User: Which surface of the target, a bacterial DUF2188 domain-containing protein, is the nanobody to cover? Numbering runs sequentially along each chain, with no antibody scheme.

Target: MSTNKHYFVEKNEGGKFAVRAQGSHHASSLHATQEEAIAEAKRLNPADHPNVERVRNVGAGPDKWRAA

Starting nanobody: EVQLLESGGGEVQPGGSLRLSCAASGFTFSDYIMSWYRQAPGKQREWVSTILKGGSTYYAESVKGRFTISRDNAKNTLYLQMSSLRAEDTAVYYCAAVDNARPTIYLEDESNYDYWGQGTLVTVKP

This is the structural model for those sequences.
């Protein structure tokens, strides 16, 4: 079921990729791959592009995220 | 045989506190994501809180700031510290477990969990 929320895809400490609504303090779902998590975020809001955490480089600043 | 056994429920006045425990056996507790659910009379069972394998914690909005989930992997025990209790917190509280290795997990979907306890009743007096 789709929503009007903006979603984030982030890797957690258990090795899974979490889908979280903007403003929420908890993940809606956990997925084995980033690709699967992105697909879920797009299913929840097809008109929007989720922000996806960059996992290769943990630099300071506001661009830890990328749009997918 | 897997077993999840909740305890610590009881009657409490509004504003009071209780600590629930869930003793686990029959699986590798440290590899599991653990959650609390609750079911109020006449309602569907609802998600309350989750603690991940790595220790990150999540809360339903209705309990955030009042409830604290924790785990002790050495004792195979999940906890829920409840404070500032309200009448609407009256429910049977269940612990639930799902293997972190499962490819996809919807934390708020009770069908995703592998194991369930029998529940412990918390009654907050009016």
């Amino acid at each position: 079921m789709s929503t009007n929320k903006h979603y984030f895809v982030e890797k957690n400490e258990g090795g899974k990729f979490a889908v979280r609504a903007q403003g929420s303090h908890h993940a809606s779902s956990l997925h084995a791959t980033q690709e699967e998590a992105i697909a879920e975020a797009k299913r929840l809001n097809p008109a929007d592009h989720p922000n996806v955490e960059r996992v290769r480089n943990v630099g300071a600043g506001p661009d830890k995220w990328r749009a997918a | 045989e897997v077993q999840l056994l909740e305890s610590g429920g009881g009657e409490v006045q509004p504003g009071g506190s209780l600590r629930l425990s869930c003793a686990a056996s029959g699986f590798t507790f440290s590899d599991y994501i653990m959650s609390w659910y609750r079911q109020a009379p006449g309602k569907q069972r609802e998600w309350v809180s989750t603690i991940l394998k790595g220790g990150s914690t999540y809360y339903a909005e209705s309990v955030k700031g009042r409830f604290t989930i924790s785990r002790d992997n050495a004792k195979n025990t999940l906890y829920l510290q409840m404070s500032s209790l309200r009448a609407e917190d009256t429910a049977v509280y269940y612990c639930a477990a799902v293997d972190n290795a499962r490819p996809t997990i919807y934390l708020e979907d009770e069908s995703n969990y592998d194991y369930w306890g029998q529940g412990t009743l918390v009654t907050v007096k009016p």

Reply: The surface in question spans strands, their neighbouring loops and one side of a helix. Every structure and effect described here comes from a structure prediction model, with no binding measurements behind it. The starting nanobody is our working design, and it has no reliable placement on the target.

User: Take D31->N in CDR1, Y58->F in CDR2, and Y106->F and E108->D in CDR3. Which way, if any, does this variant's binding move?

Reply: The original residues have no dependable contacts, and predicted binding moves in neither direction. These conservative mutations leave the placement uncertain and are not kept.

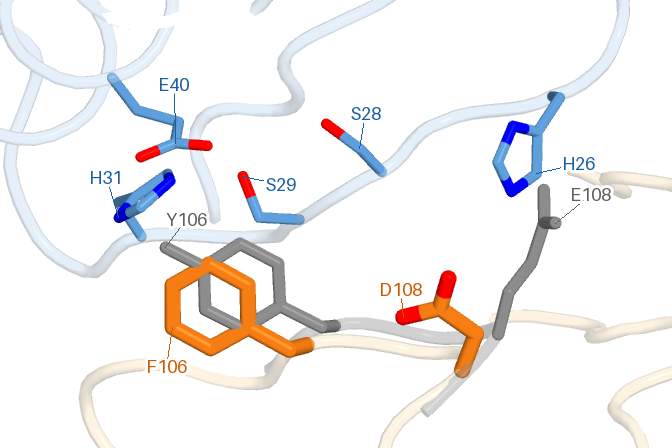
Y106->F and E108->D are shown near target H26, S29 and E40, with old side chains gray, new ones orange and target residues blue. Dashes in these pictures mark polar contacts in a single prediction; only those that persist from model to model count as bonds in the text.

User: True or false: T104->N in CDR3 strengthens binding.

Reply: T104 has no assignable partner to begin with. True, predicted binding improves. The nanobody now takes a defined position, with N104 resting against target H31 and hydrogen-bonding to it, perhaps because the amide reaches farther than threonine's hydroxyl. This becomes the working design.

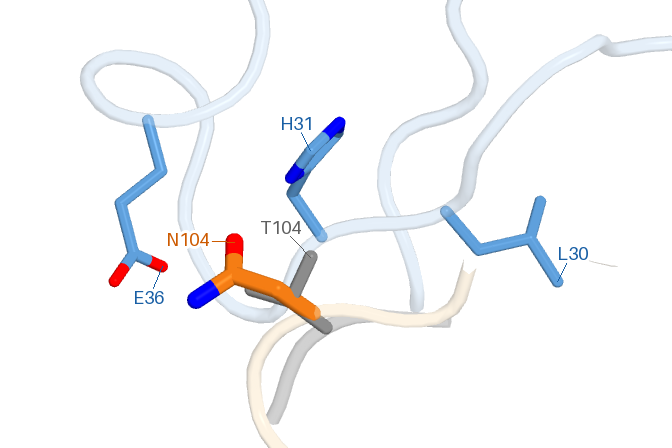
T104->N is shown beside target L30, H31 and E36.

User: Suppose Y106->L is introduced. What happens to binding?

Reply: Y106 lies against target S29, H31 and E40, hydrogen-bonding to E40. Binding is predicted to weaken, and the placement becomes unreliable. Leucine has neither a ring nor a polar group for that helix glutamate, which may explain the loss. Y106 stays.

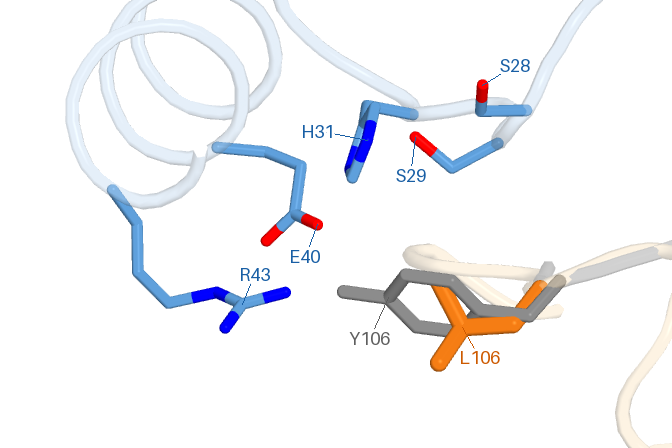
Y106->L is shown with target S29, H31 and E40.

User: After P103->R in CDR3, does the nanobody attach better?

Reply: P103 makes a backbone-to-backbone hydrogen bond with target A32. Yes, it is predicted to attach better. R103 keeps that bond, packs against target A32 and E36, and forms a salt bridge with E36. The charge pairing probably helps, and the mutation is carried forward.

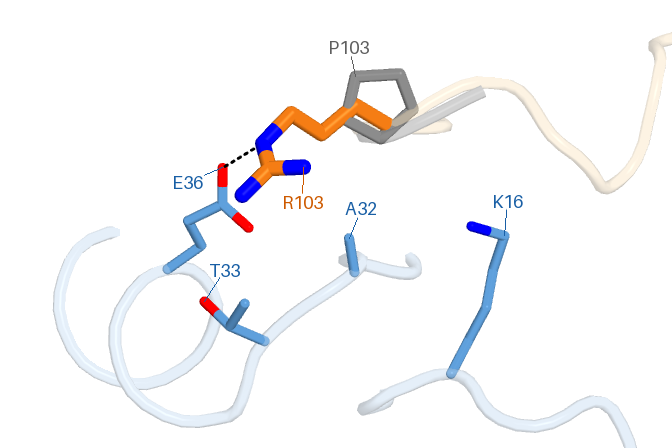
P103->R is shown near target A32 and E36.

User: For L52->I in CDR2, what is the direction of any change?

Reply: L52 only grazes target N12 and L30. Predicted binding goes up. I52 settles against target N12, suggesting that branching nearer the backbone fits this spot better. It joins the working design.

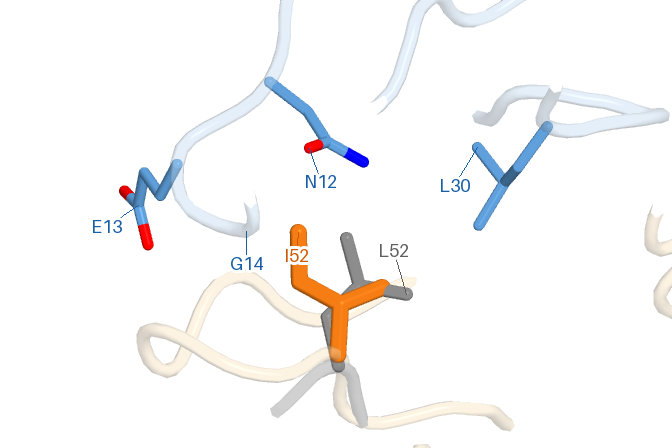
L52->I is shown with target N12 and L30.

User: True or false: Y106->H strengthens binding.

Reply: Y106 now contacts target S29 and E40, with a hydrogen bond to E40. False; predicted binding is essentially unchanged. Histidine reproduces those interactions, so another ring able to donate a hydrogen bond seems sufficient. The working design retains tyrosine.

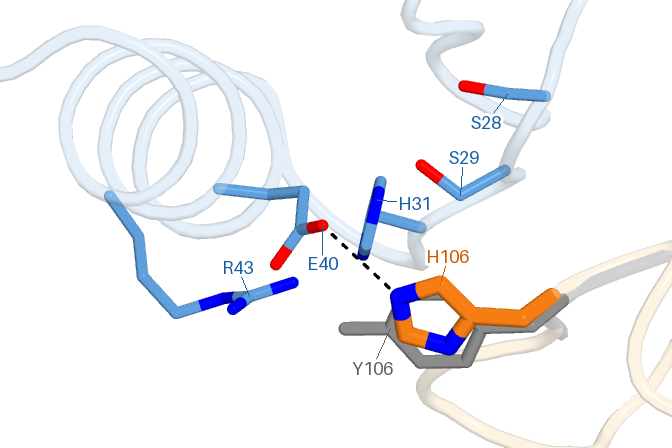
Y106->H is shown beside target S29 and E40.

User: Suppose CDR3 carries N100->R. What follows?

Reply: N100 hydrogen-bonds to the backbone of target G14, lies against target K16, and bonds to K16 through its own backbone. Binding is expected to weaken greatly. R100 keeps only the backbone bond to K16. Binder I33 gains contact with that lysine, but binder S56 loses its hydrogen bonds to target E13. A long, positive side chain beside a lysine plausibly disturbs the fit along this loop. N100 stays.

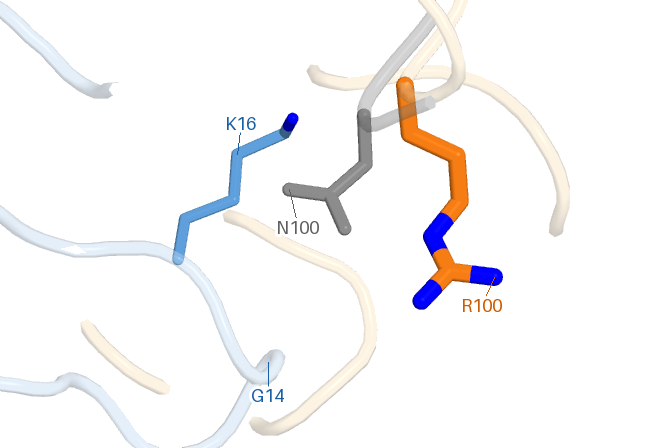
N100->R is shown with target G14 and K16.

User: With K53->I, Y58->F, N100->R and R103->P together, is attachment better?

Reply: In CDR2, K53 touches target G14 and pairs backbones with it, while Y58 rests on target H26 and A27. N100 engages target G14 and K16, and R103 target A32 and E36. No, predicted attachment is far poorer, with no dependable placement. N100->R is harmful alone and R103->P undoes a gain, so both probably contribute, although their shares are unknown. None is kept.

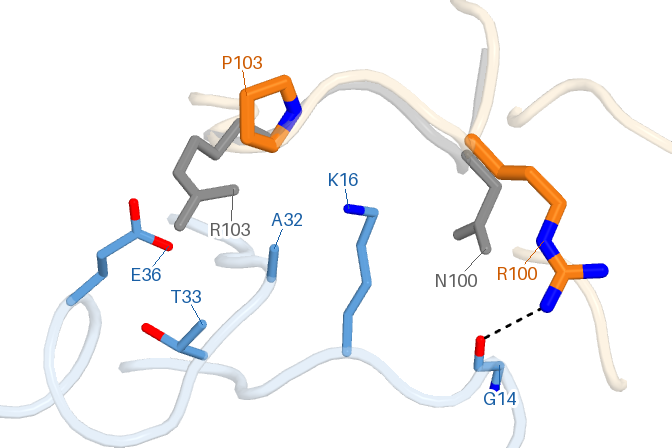
R103->P and N100->R are shown near target G14, K16, A32 and E36.

User: Which way does binding go with Y58->Q, N100->V, Y106->H and L107->Y?

Reply: Y58 meets target H26 and A27, N100 target G14 and K16, and Y106 target S29 and E40. In CDR3, L107 pairs backbones with target S28 and leans on target L30. Predicted binding falls sharply, and the variant cannot be placed reliably. Y106->H is neutral alone, which casts suspicion on the others without singling one out. The working design stands.

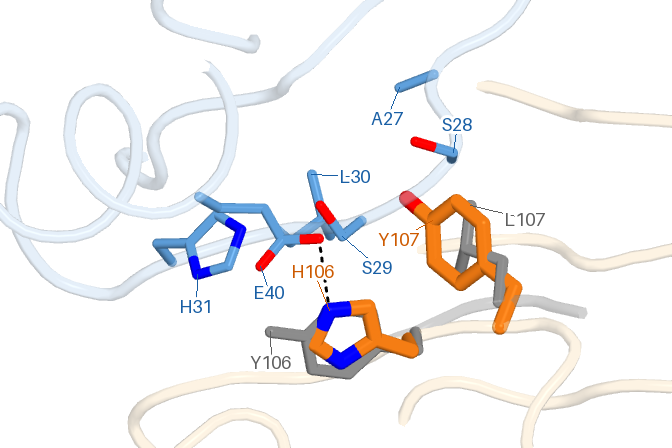
Y106->H and L107->Y are shown with target S28, S29, L30 and E40.

User: True or false: Y58->F alone strengthens binding.

Reply: Y58 sits against target H26 and A27. False; computed binding gets weaker. Phenylalanine touches the same residues, so the contacts do not explain why removing the hydroxyl matters. Y58 stays.

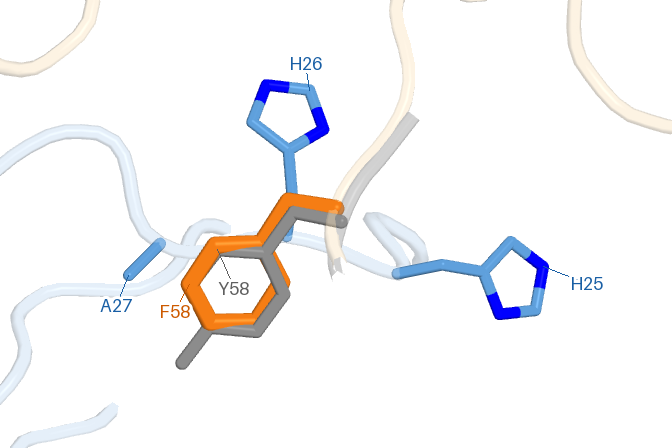
Y58->F is shown beside target H26 and A27.

User: Suppose the neighbouring CDR2 residue changes, Y59->R. What happens?

Reply: Y59 just brushes target H26. Binding is predicted to weaken. R59 makes only glancing contact with target H25 and H26, which offers no clear cause. The mutation is dropped.

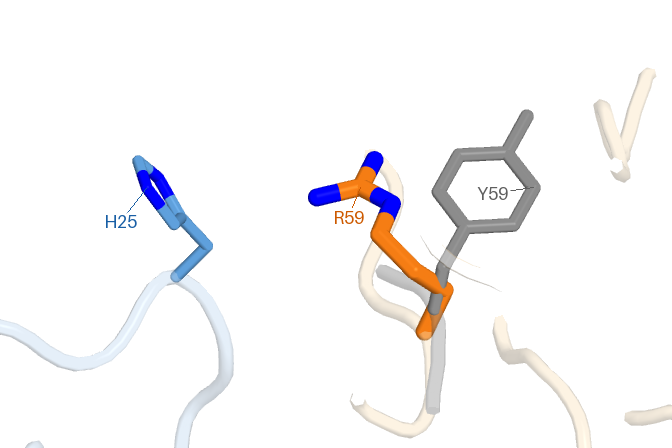
Y59->R is shown near target H25.

User: Does the nanobody attach better after Y106->K?

Reply: Y106 covers target S29 and E40 and hydrogen-bonds to the latter. No, it is modelled as attaching less well. K106 hardly reaches target S28, S29 and E40. Binder N104 gains a hydrogen bond to target E36, but R103 loses its packing there, as does binder I105 against target K16. Opposite charge alone apparently cannot replace a well-seated polar ring, and Y106 stays.

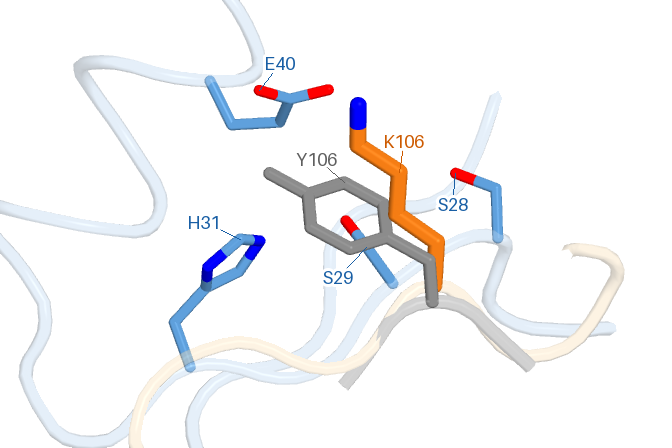
Y106->K is shown with target S28, S29 and E40.

User: For Y58->R, in which direction does binding change, if at all?

Reply: The tyrosine ring rests on target H26 and A27. Predicted binding drops steeply. Arginine still contacts both, while binder S56 loses its backbone hydrogen bond to target E13. A flexible, charged side chain may support CDR2 less well, though that is only a partial explanation. Y58 is retained.

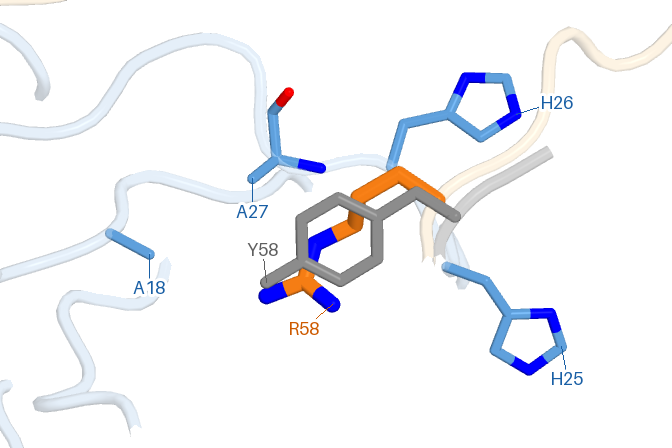
Y58->R is shown near target H25, H26 and A27.

User: True or false: S56->Y in CDR2 strengthens binding.

Reply: S56 hydrogen-bonds to target E13 through both backbone and side chain. False; predicted binding gets much weaker. Y56 merely skims E13, probably because the bulky ring cannot hold a hydroxyl where serine does. S56 stays.

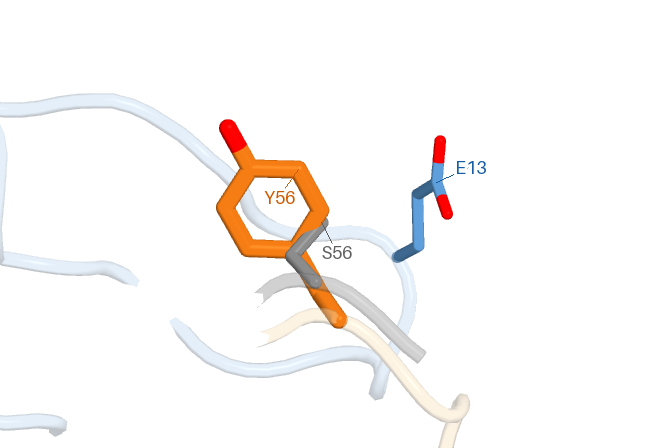
S56->Y is shown beside target E13.

User: Suppose I105->N is introduced into CDR3. How does binding respond?

Reply: I105 lies against target K16 and pairs backbones with target L30. Binding is expected to weaken severely, and no trustworthy placement remains. Isoleucine favors an extended backbone and can cover lysine's hydrocarbon stem, and asparagine probably does both poorly. I105 is kept.

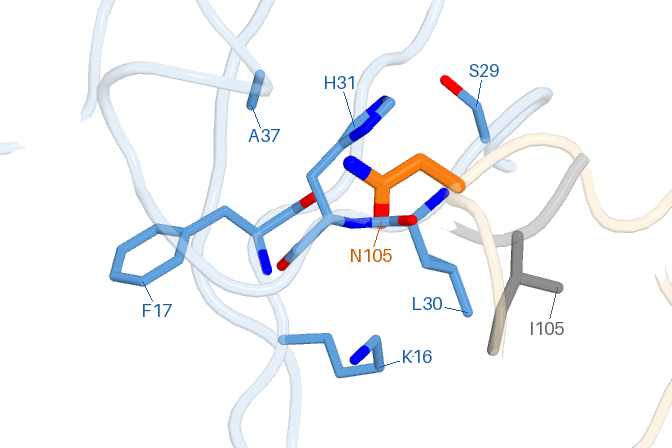
I105->N is overlaid on the earlier design's pose, near target K16 and L30.

User: After Y59->D, N104->T, L107->V and N112->S, is attachment better than before?

Reply: Y59 grazes target H26, and N104 touches and hydrogen-bonds to target H31. L107 pairs with target S28 and contacts L30, while N112 in CDR3 has no consistent partner. Yes, predicted attachment improves, making this the working design.

V107 keeps the backbone bond and packs against both target S28 and L30. D59 still only grazes H26, S112 has no steady partner, and T104 just brushes target L30 and H31, so the hydrogen bond to H31 is dispensable here. Valine's preference for strands could explain the gain, but no variant isolates it.

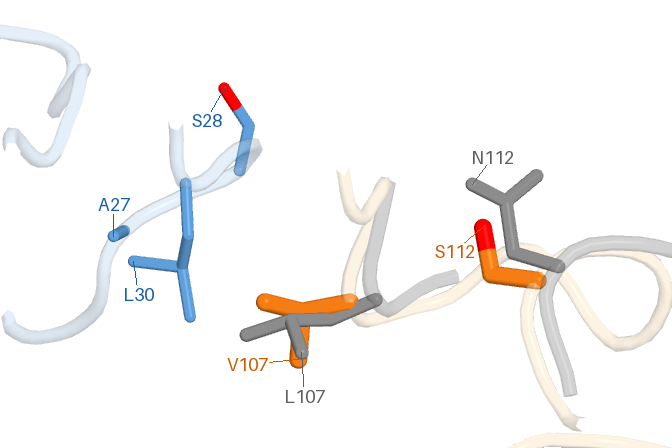
L107->V and N112->S are shown with target A27, S28 and L30.

User: Which way does V107->Y move binding?

Reply: V107 nestles against target S28 and L30, its backbone bonded to S28. Predicted binding deteriorates greatly, and the placement becomes uncertain. Tyrosine is probably too large for a site that accepts leucine or valine. V107 stays.

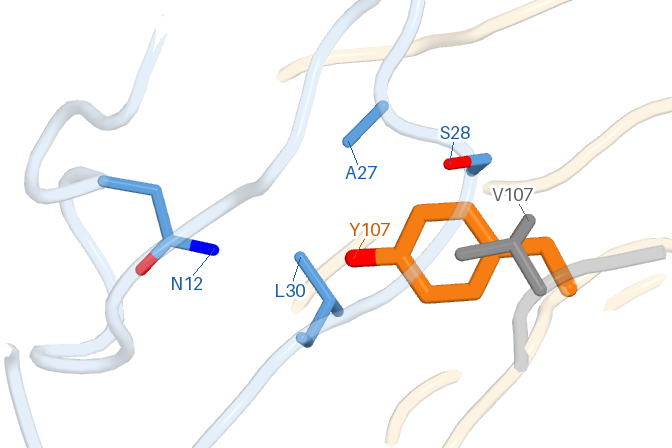
V107->Y is overlaid on the earlier design's pose, near target S28 and L30.

User: True or false: I52->V strengthens binding.

Reply: I52 rests against target N12. False; predicted binding is far weaker. V52 still touches N12, but the surrounding contacts shift. Binder Y58 gains a hydrogen bond to target N12 and contact with target L30, while binder S56 trades a bond to target E13's side chain for one to its backbone. Binder K53 loses its packing against target G14, and framework K64 its hydrogen bond to target H25. With leucine also inferior, both isoleucine's size and its branching seem to matter. I52 stays.

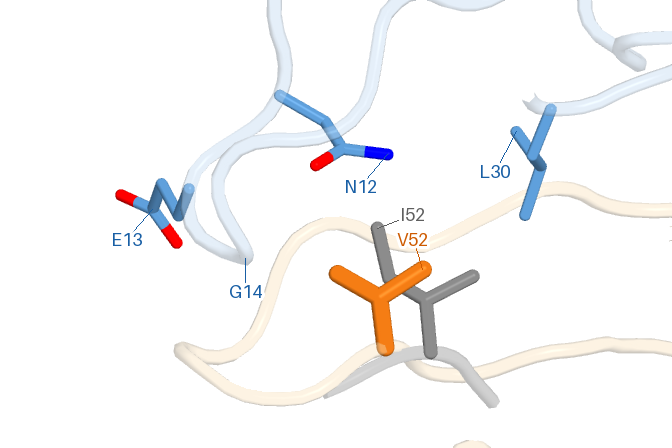
I52->V is shown with target N12, E13, G14 and L30.

User: Which design is best overall?

Reply: It is the working design carrying L52->I, Y59->D, P103->R, L107->V and N112->S, with position 104 back to threonine. Its predicted binding is far better than at the start, and its interface is modelled with confidence.

Final nanobody: EVQLLESGGGEVQPGGSLRLSCAASGFTFSDYIMSWYRQAPGKQREWVSTIIKGGSTYDAESVKGRFTISRDNAKNTLYLQMSSLRAEDTAVYYCAAVDNARRTIYVEDESSYDYWGQGTLVTVKP

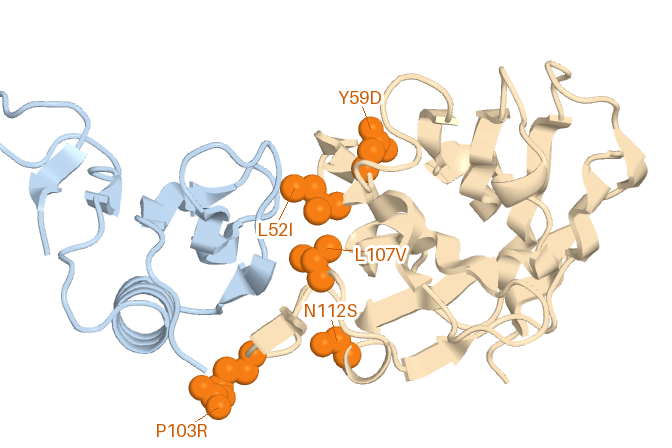
The whole final complex is shown with the target pale blue, the binder pale orange and side chains that differ from the start as orange spheres.

User: What does this target want from a binder?

Reply: The predictions favor a CDR3 running along the target's strand, with binder positions 103, 105 and 107 pairing backbones with target A32, L30 and S28. They favor arginine at 103 for target E36, isoleucine at 105 against target K16, a hydrogen-bonding ring such as tyrosine or histidine at 106 for target E40, and a compact aliphatic residue at 107.

Along target N12 to K16, they favor binder I52 for shape and the small, polar S56 and N100 for hydrogen bonds, supported by the backbones of K53 and R102. Against target H26 and A27, tyrosine is preferred at 58. Binder W47 and E108 also contact target H26, and K64 target H25, though no variant tests them individually.

The predictions argue against bulky replacements at 56, 100 and 107, asparagine at 105, and leucine or lysine at 106. Even mutations as modest as I52->V and Y58->F cost predicted binding.